# Designing a minibinder for a 4-vinyl reductase 4VR domain-containing protein

The target is a 4-vinyl reductase 4VR domain-containing protein from Thermococcus paralvinellae.

Target sequence: MLEYSPSLRTLILRGAGYNLARRLIETGEIKDIDDLPKVFLNQKIGLLDIIDESFNRMKVNIYECMSCYKAPLIGRTLCDFEAGLIQGVMEKLIGKNITRELYCWGLGNSFCGFEVIFE

Starting binder sequence: QESIEELVEKAIEKSSGEVKKLLKSLLREIEEESSDWFRRRNYISLVMIVAFFFPDEALKILQ

Predicted structure:
């Protein structure tokens, strides 16, 4: 159970997602927020929907998420790569933020839900 | 034209410390895992970590 700490795998996967975000911004594949759902669809990561809830917070849902779709109930979130990717894109397009996964197939939901909180 | 196996080998060569350990562990877990869901999940995790080193090549594999 502790051989490969979830926190280590989490950090490495978030870092990979963040690095891909930086690359997508650099190449111009993402120029504004409306490009994010398109990239997720084209790369088969999932069906991304952006929900704006308040002045410094938004929610991002991913349906049929590559990392967690049909996961068994294991009691934890699974979409660290996607969290890093979302955080990196939002950082470059809007500003510093903390993106974290709140809902996941691994927790018993039927979608992946993320909270983006801007500083 | 590189296969995922070749990219993973290159990623292992370029990585160090805990990333290298994780890549090697994922390869072993894929070989030993009996659950189709967990085996696929580990494979996807490999591709995602390869994207850190070779993002353009990893994007091609995901499509």

All structures and binding effects described here are predicted by computation, and none has been measured in a laboratory.

## Round 1

Problem: The binder's Leu26, in helix 2, grazes the target's Arg9, while its Leu62, in helix 4, rests on the target's Met66. What do Leu26Asp and Leu62Tyr do together?

Solution: The variant ranks far lower, so the starting sequence remains the working design. No reliable binding pose emerges, leaving no contacts to show which change is responsible.

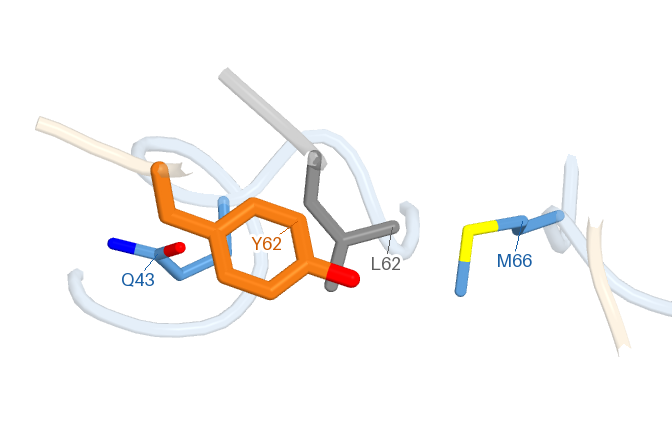
Leu62Tyr, overlaid on the earlier design's pose near target Gln43 and Met66, with the old side chain gray, the new one orange and target residues blue. Only one of the repeated predictions is pictured each time, with dashes for its possible hydrogen bonds; the description keeps to bonds found in a majority of the models.

## Round 2

Problem: Binder Leu22, in helix 2, lies against target Arg9 and Ile12, and binder Leu59 against target Leu20 and Gln43. How do Leu22Tyr and Leu59Ser fare?

Solution: The pair is predicted to bind worse. Tyr22 keeps its neighbors, reaches target Tyr4 and hydrogen-bonds to Arg9, but Ser59 loses contact, and binder Arg40 loses its hydrogen bond to the target's Met66 backbone. Uncovering a hydrophobic patch may outweigh the gains.

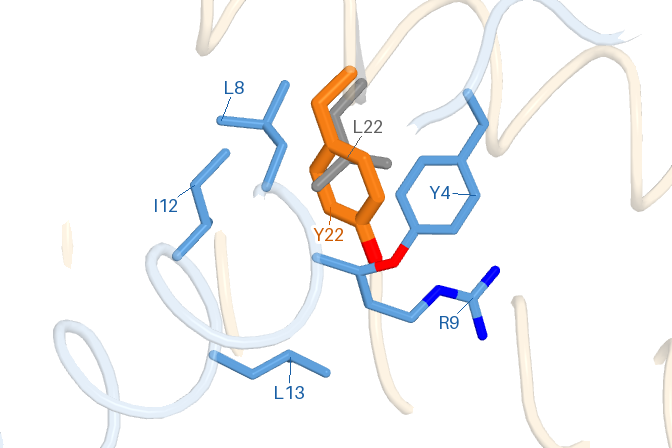
Leu22Tyr with target Tyr4, Leu8, Arg9, Ile12 and Leu13.

## Round 3

Problem: Binder Ser45, in helix 3, only brushes target Leu13. What happens with Ser45Ile?

Solution: The design ranks far lower. Ile45 merely skims target Arg9 and Leu13, while binder Ile49 separates from target Ile12 and Leu13, and binder Phe52 stops packing against target Asn19. Isoleucine branches close to the backbone, and that bulk may pry the helix away.

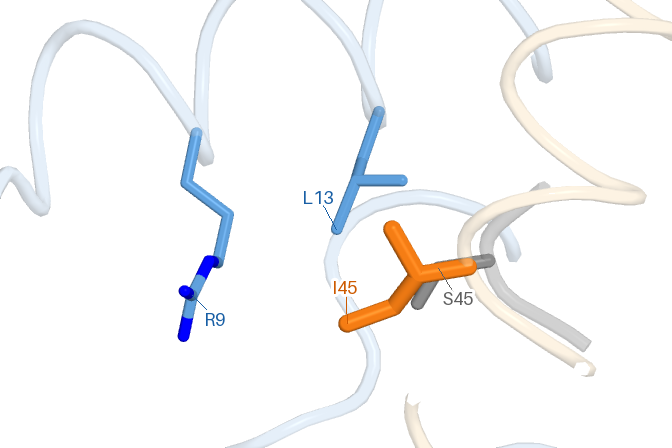
Ser45Ile with target Arg9 and Leu13.

## Round 4

Problem: Binder Ile4, in helix 1, has no lasting contact with the target. Does Ile4Leu matter?

Solution: It is predicted to bind better and becomes the working design. Leu4 also stays clear of the target, so contacts do not explain the gain. Leucine generally suits helices better and may steady the binder's fold.

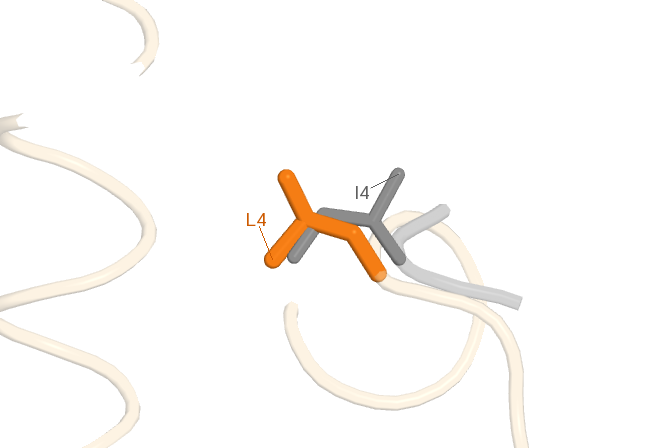
Ile4Leu, with no target residue near enough to draw.

## Round 5

Problem: In binder helix 4, Pro55 touches target Arg23 and Leu62 touches target Met66. What follows from Pro55Val and Leu62Phe?

Solution: Together they are predicted to destabilize the complex greatly. Val55 still meets Arg23, but Phe62 loses the target, and the salt bridge from binder Asp56 to Arg23 breaks. Either change could have shifted the helix.

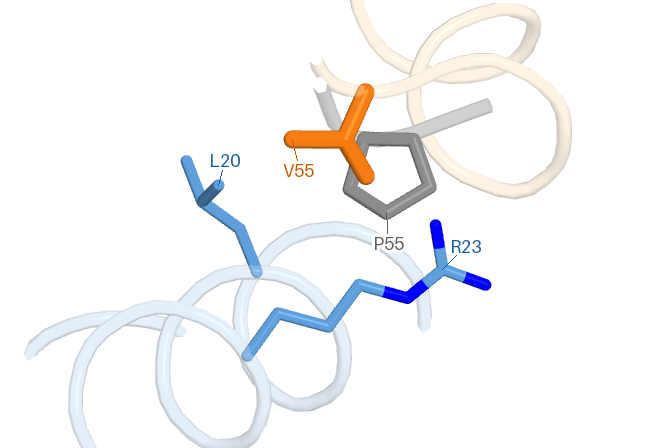
Pro55Val with target Leu20 and Arg23.

## Round 6

Problem: Binder Met48, in helix 3, nestles among target Leu13, Met66 and Phe81. Binder Leu59 covers target Leu20, Leu24 and Gln43. How do Met48Leu and Leu59Tyr compare?

Solution: They rank lower. Leu48 keeps the same partners, while Tyr59 trades the target's leucines for a hydrogen bond to target Glu29. Among other shifts, binder Leu62 leaves Met66. The new polar contact may be poor compensation for the lost hydrophobic packing.

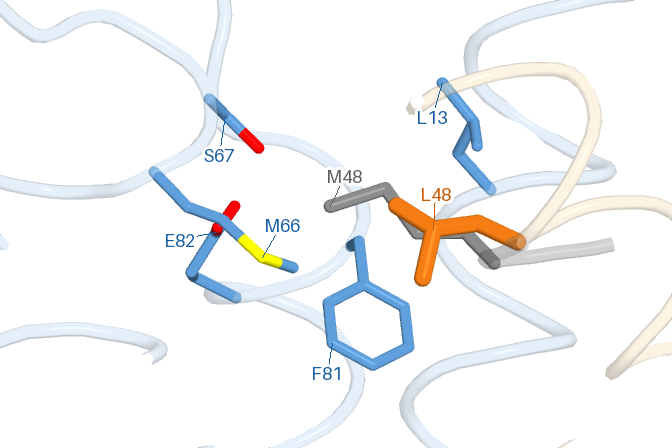
Met48Leu with target Leu13, Met66, Ser67, Phe81 and Glu82.

## Round 7

Problem: Binder Glu18, in helix 2, leans on target Leu8, and binder Ile44, in helix 3, on target Met66. What is the effect of Glu18Leu with Ile44Thr?

Solution: Predicted binding is worse. Both new residues keep those partners, but target Arg9 loses its packing with binder Leu22 and its salt bridge with binder Glu29. The smaller, more polar threonine may also cover Met66 less well.

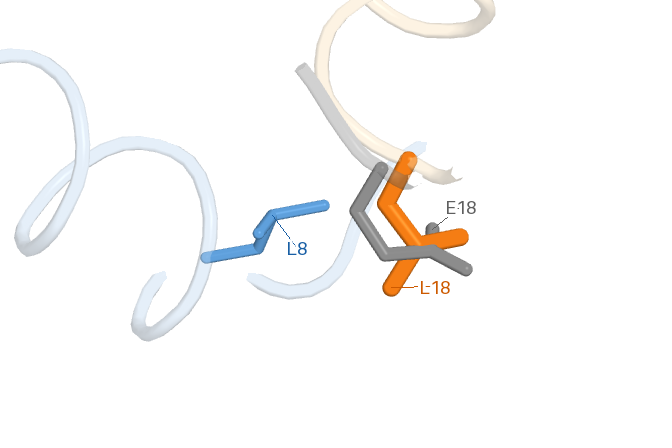
Glu18Leu with target Leu8.

## Round 8

Problem: Binder Arg41, in helix 3, hydrogen-bonds to the backbone of target Ser67 and Leu78 and lies along Leu78. Binder Leu59 meets target Leu20, Leu24 and Gln43. What do Arg41Thr and Leu59Ile do?

Solution: The variant ranks far lower and has no dependable pose. Threonine is probably too short to replace arginine's bonds to the target loops, although Ile59 may share the blame.

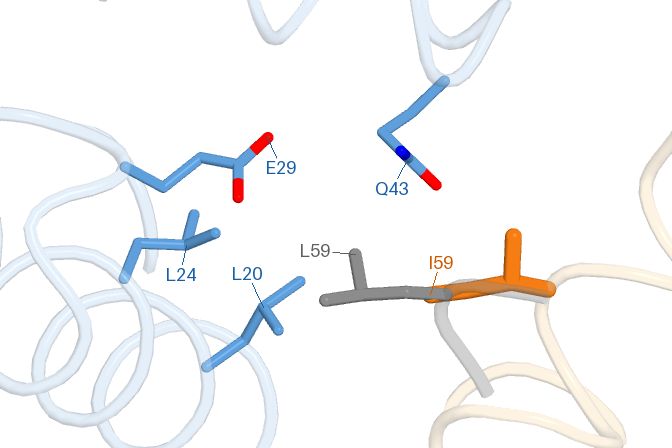
Leu59Ile with target Leu20, Leu24, Glu29 and Gln43.

## Round 9

Problem: Binder Leu26 sits at the fringe of target Arg9, and binder Met48 contacts target Leu13, Met66 and Phe81. How does the complex respond to Leu26Lys and Met48Phe?

Solution: The pair is predicted to bind much worse. Lys26 puts a positive charge beside Arg9, and binder Leu22 slips off target Ile12. Phe48 retains methionine's partners. Charge repulsion is a plausible cause, as is crowding by the rigid ring.

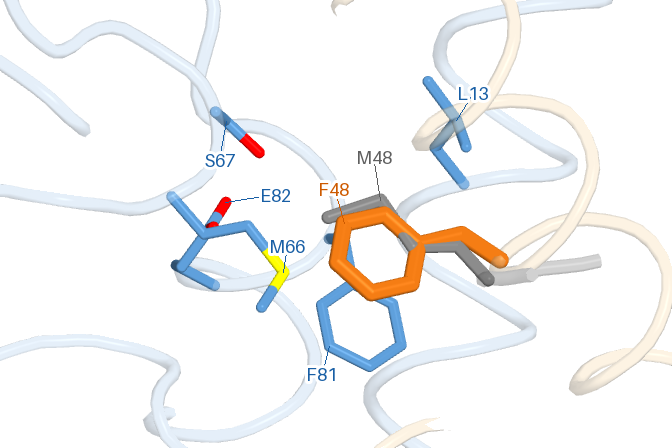
Met48Phe with target Leu13, Met66, Ser67, Phe81 and Glu82.

## Round 10

Problem: Binder Leu62 sits against target Met66. What does Leu62Gln do alone?

Solution: It is predicted to destabilize the complex. Gln62 leaves Met66 and only grazes target Gln43, suggesting that this spot prefers a nonpolar side chain to an amide.

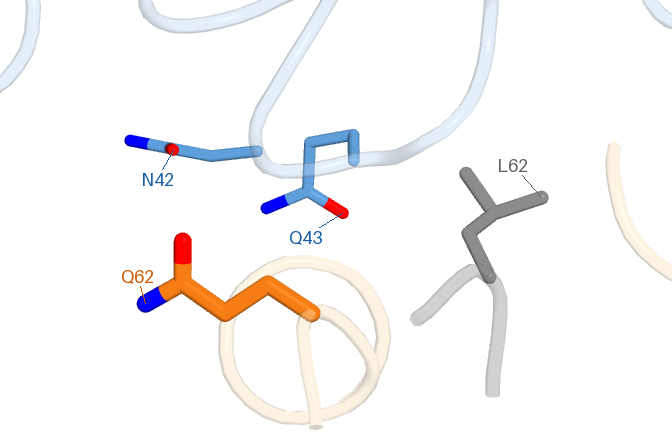
Leu62Gln near target Asn42 and Gln43, with the old binder overlaid on the new pose.

## Round 11

Problem: Binder Ser45 just reaches target Leu13, which binder Met48 contacts along with target Met66 and Phe81. What comes of Ser45Leu and Met48Gln?

Solution: The pair ranks higher and joins the working design. Leu45 settles against Leu13, while Gln48 keeps Met66 and Phe81 and hydrogen-bonds to target Ser67. Binder Trp37 and Phe38 reach target Ile74, and binder Ala51 reaches Phe81, although binder Glu29 loses its salt bridge. Leucine, branching farther out than isoleucine, may take over covering Leu13 while glutamine adds a polar anchor. Neither change is tested alone.

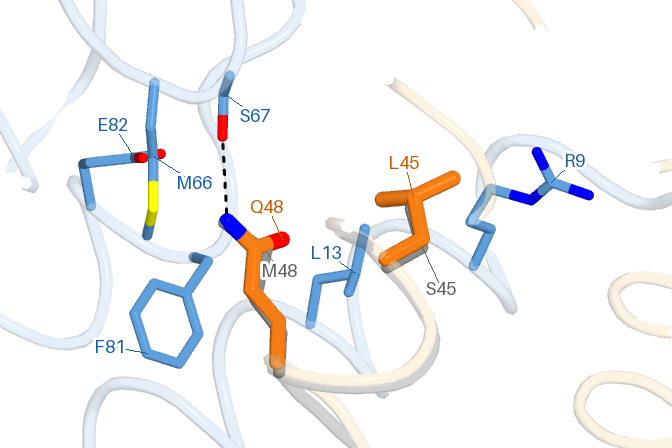
Met48Gln and Ser45Leu with target Arg9, Leu13, Met66, Ser67, Phe81 and Glu82.

## Round 12

Problem: Binder Gln48 now bonds to target Ser67 beside Met66 and Phe81, and binder Leu59 still covers target Leu20, Leu24 and Gln43. Where do Gln48Ala and Leu59Phe lead?

Solution: The design ranks far lower, with no trustworthy pose. Alanine cannot supply the side-chain hydrogen bond, and phenylalanine may overfill leucine's site, but their effects cannot be separated.

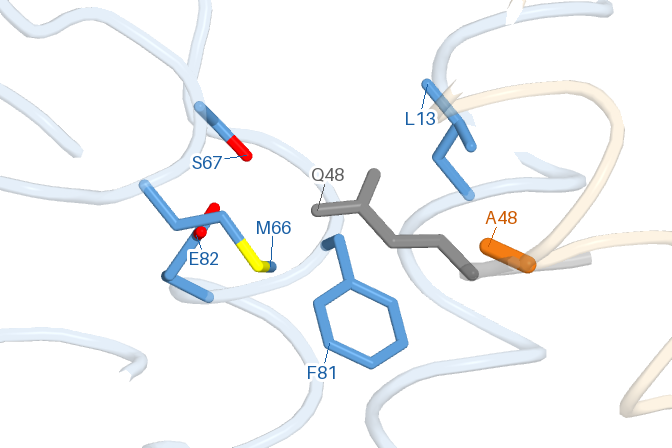
Gln48Ala with target Leu13, Met66, Ser67, Phe81 and Glu82.

## Round 13

Problem: In binder helix 2, Leu22 touches target Arg9 and Ile12, while Glu29 has no persistent partner on the target. What about Leu22Ile and Glu29Trp?

Solution: Much worse binding is predicted. Ile22 moves to target Leu2 and Leu8, Trp29 also meets Leu2, and binder Ala51 leaves target Phe81. These contacts near the start of the target chain seem a poor substitute for the original ones.

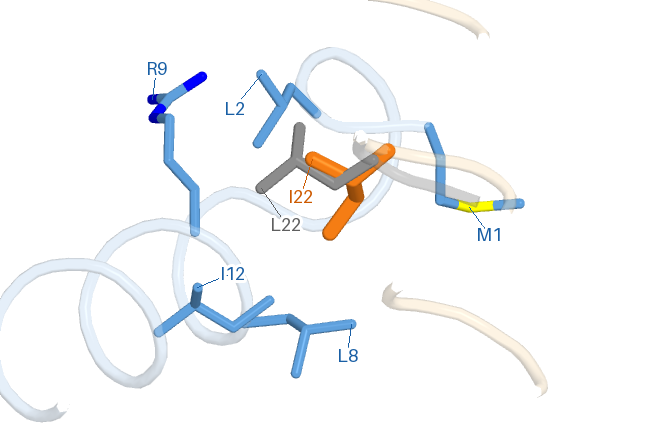
Leu22Ile with target Met1, Leu2, Leu8, Arg9 and Ile12.

## Round 14

Problem: Binder Phe52, in helix 3, lies over target Gly15, Ala16 and Asn19, and its backbone hydrogen-bonds to Asn19. How does Phe52Trp fare?

Solution: The ranking is essentially unchanged, and Phe52 stays. Tryptophan keeps the hydrogen bond and covers Gly15 and Ala16, but exchanges packing against Asn19 for target Ile12. The site apparently accepts a larger ring without rewarding it.

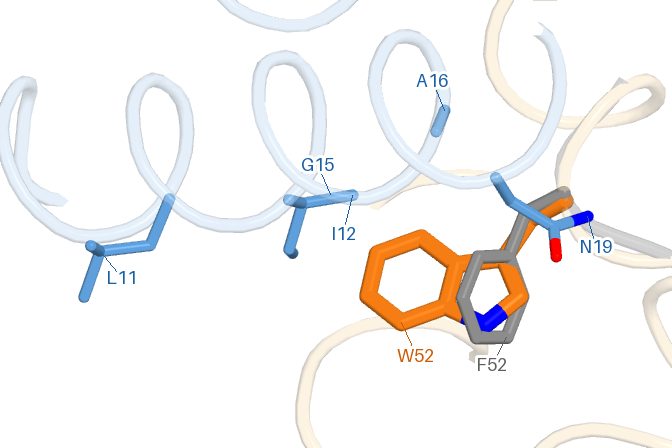
Phe52Trp with target Leu11, Ile12, Gly15, Ala16 and Asn19.

## Round 15

Problem: Binder Phe38, in helix 3, rests on target Pro72 and Ile74, and binder Leu62 now touches target Gln43 and Met66. What do Phe38Met and Leu62Phe bring?

Solution: The variant ranks lower. Phe62 adds target Phe81, but Met38 loses the target, and binder Trp37, Gln48 and Ala51 each give up some packing. The target's Pro72 loop may favor a broad ring, or Phe62 may disturb nearby contacts.

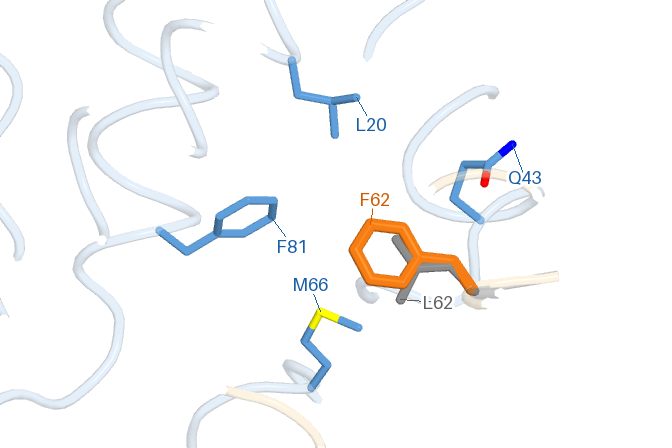
Leu62Phe with target Leu20, Gln43, Met66 and Phe81.

## Round 16

Problem: Binder Phe52 covers target Gly15, Ala16 and Asn19, and binder Leu62 meets target Gln43 and Met66. What is the result of Phe52Leu and Leu62Met?

Solution: They are predicted to stabilize the complex, and both enter the working design. Leu52 keeps Gly15, Ala16 and the backbone bond to Asn19, while Met62 keeps Met66. Binder Gln48 leaves Met66 and binder Ala51 leaves target Phe81, so added contacts cannot explain the gain. The new shapes may simply fit with less strain.

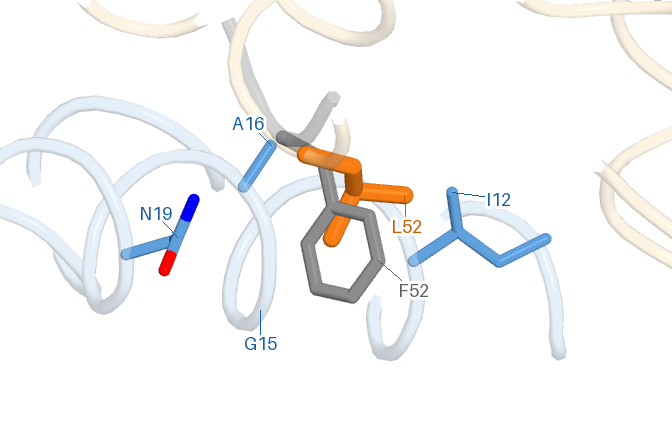
Phe52Leu with target Ile12, Gly15, Ala16 and Asn19.

## Round 17

Problem: Binder Leu52 covers target Gly15 and Ala16 and bonds to Asn19 through its backbone. Binder Asp56, in helix 4, lies against target Arg23 in a salt bridge. How do Leu52Thr and Asp56Glu perform?

Solution: This combination is predicted to bind worse. Thr52 retains only Ala16, and Glu56 keeps the salt bridge without the packing. Threonine may be too small and polar for this stretch of target helix, though Glu56 could contribute.

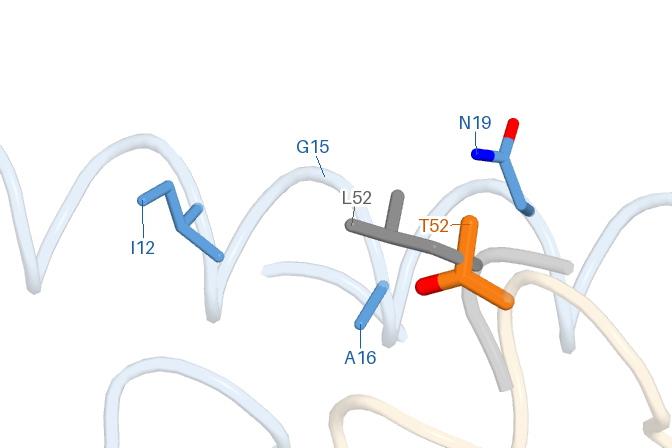
Leu52Thr with target Ile12, Gly15, Ala16 and Asn19.

## Round 18

Problem: Binder Glu29 now makes only glancing contact with target Arg9. What does Glu29Ser do?

Solution: Predicted binding is about the same, and the change is not kept. Ser29 stays clear of the target. With the salt bridge already gone, there is probably little to lose.

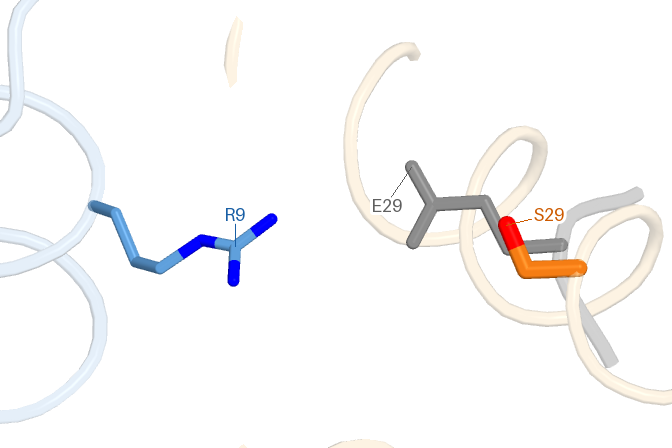
Glu29Ser with target Arg9.

## Round 19

Problem: Binder Phe38 contacts target Pro72 and Ile74, and binder Met62 contacts target Met66. What happens with Phe38Trp and Met62Leu?

Solution: The variant ranks about level, so the working design stands. Trp38 keeps the same partners, Leu62 adds target Gln43, and binder Gln48 regains Met66, but binder Trp37 leaves target Leu78. Both substitutions may be tolerated, or their effects may cancel.

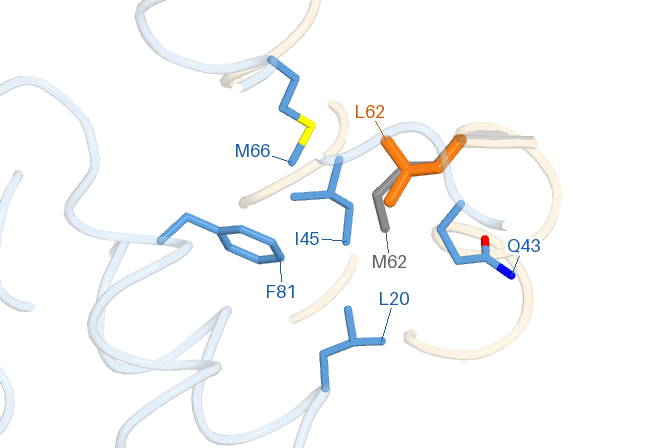
Met62Leu with target Leu20, Gln43, Ile45, Met66 and Phe81.

## The final design

The best design comes from round 16 and carries Ile4Leu, Ser45Leu, Met48Gln, Phe52Leu and Leu62Met. It ranks far higher than the start, and its interface is predicted with confidence.

Final binder sequence: QESLEELVEKAIEKSSGEVKKLLKSLLREIEEESSDWFRRRNYILLVQIVALFFPDEALKIMQ

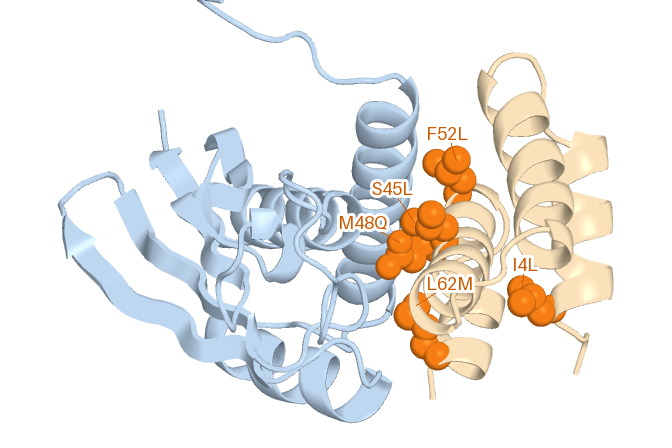
The final complex, with the target pale blue, the binder pale orange and side chains that differ from the start as orange spheres.

## What this target wants

The predictions favor nonpolar side chains along the target helix running through Ile12, Leu13 and Ala16, supplied by binder Val19, Leu22, Leu45, Ile49 and Leu52. They also favor keeping binder Leu59 against target Leu20 and Leu24, with methionine or leucine at binder position 62 beside target Met66. Against the target loop around Pro72, the best designs keep aromatic rings at binder positions 37 and 38.

The modelled polar anchors include binder Arg41 to the backbone of target Ser67 and Leu78, binder Gln48 to target Ser67, and binder Asp56 to target Arg23. Away from the interface, leucine is favored over isoleucine at binder position 4.

The predictions most clearly disfavor isoleucine at binder position 45 and glutamine at 62, each tested alone. Paired changes also caution against charges at binder position 26, short side chains at 41, 48 or 52, replacing Leu22 or Leu59, and aromatic rings at 62.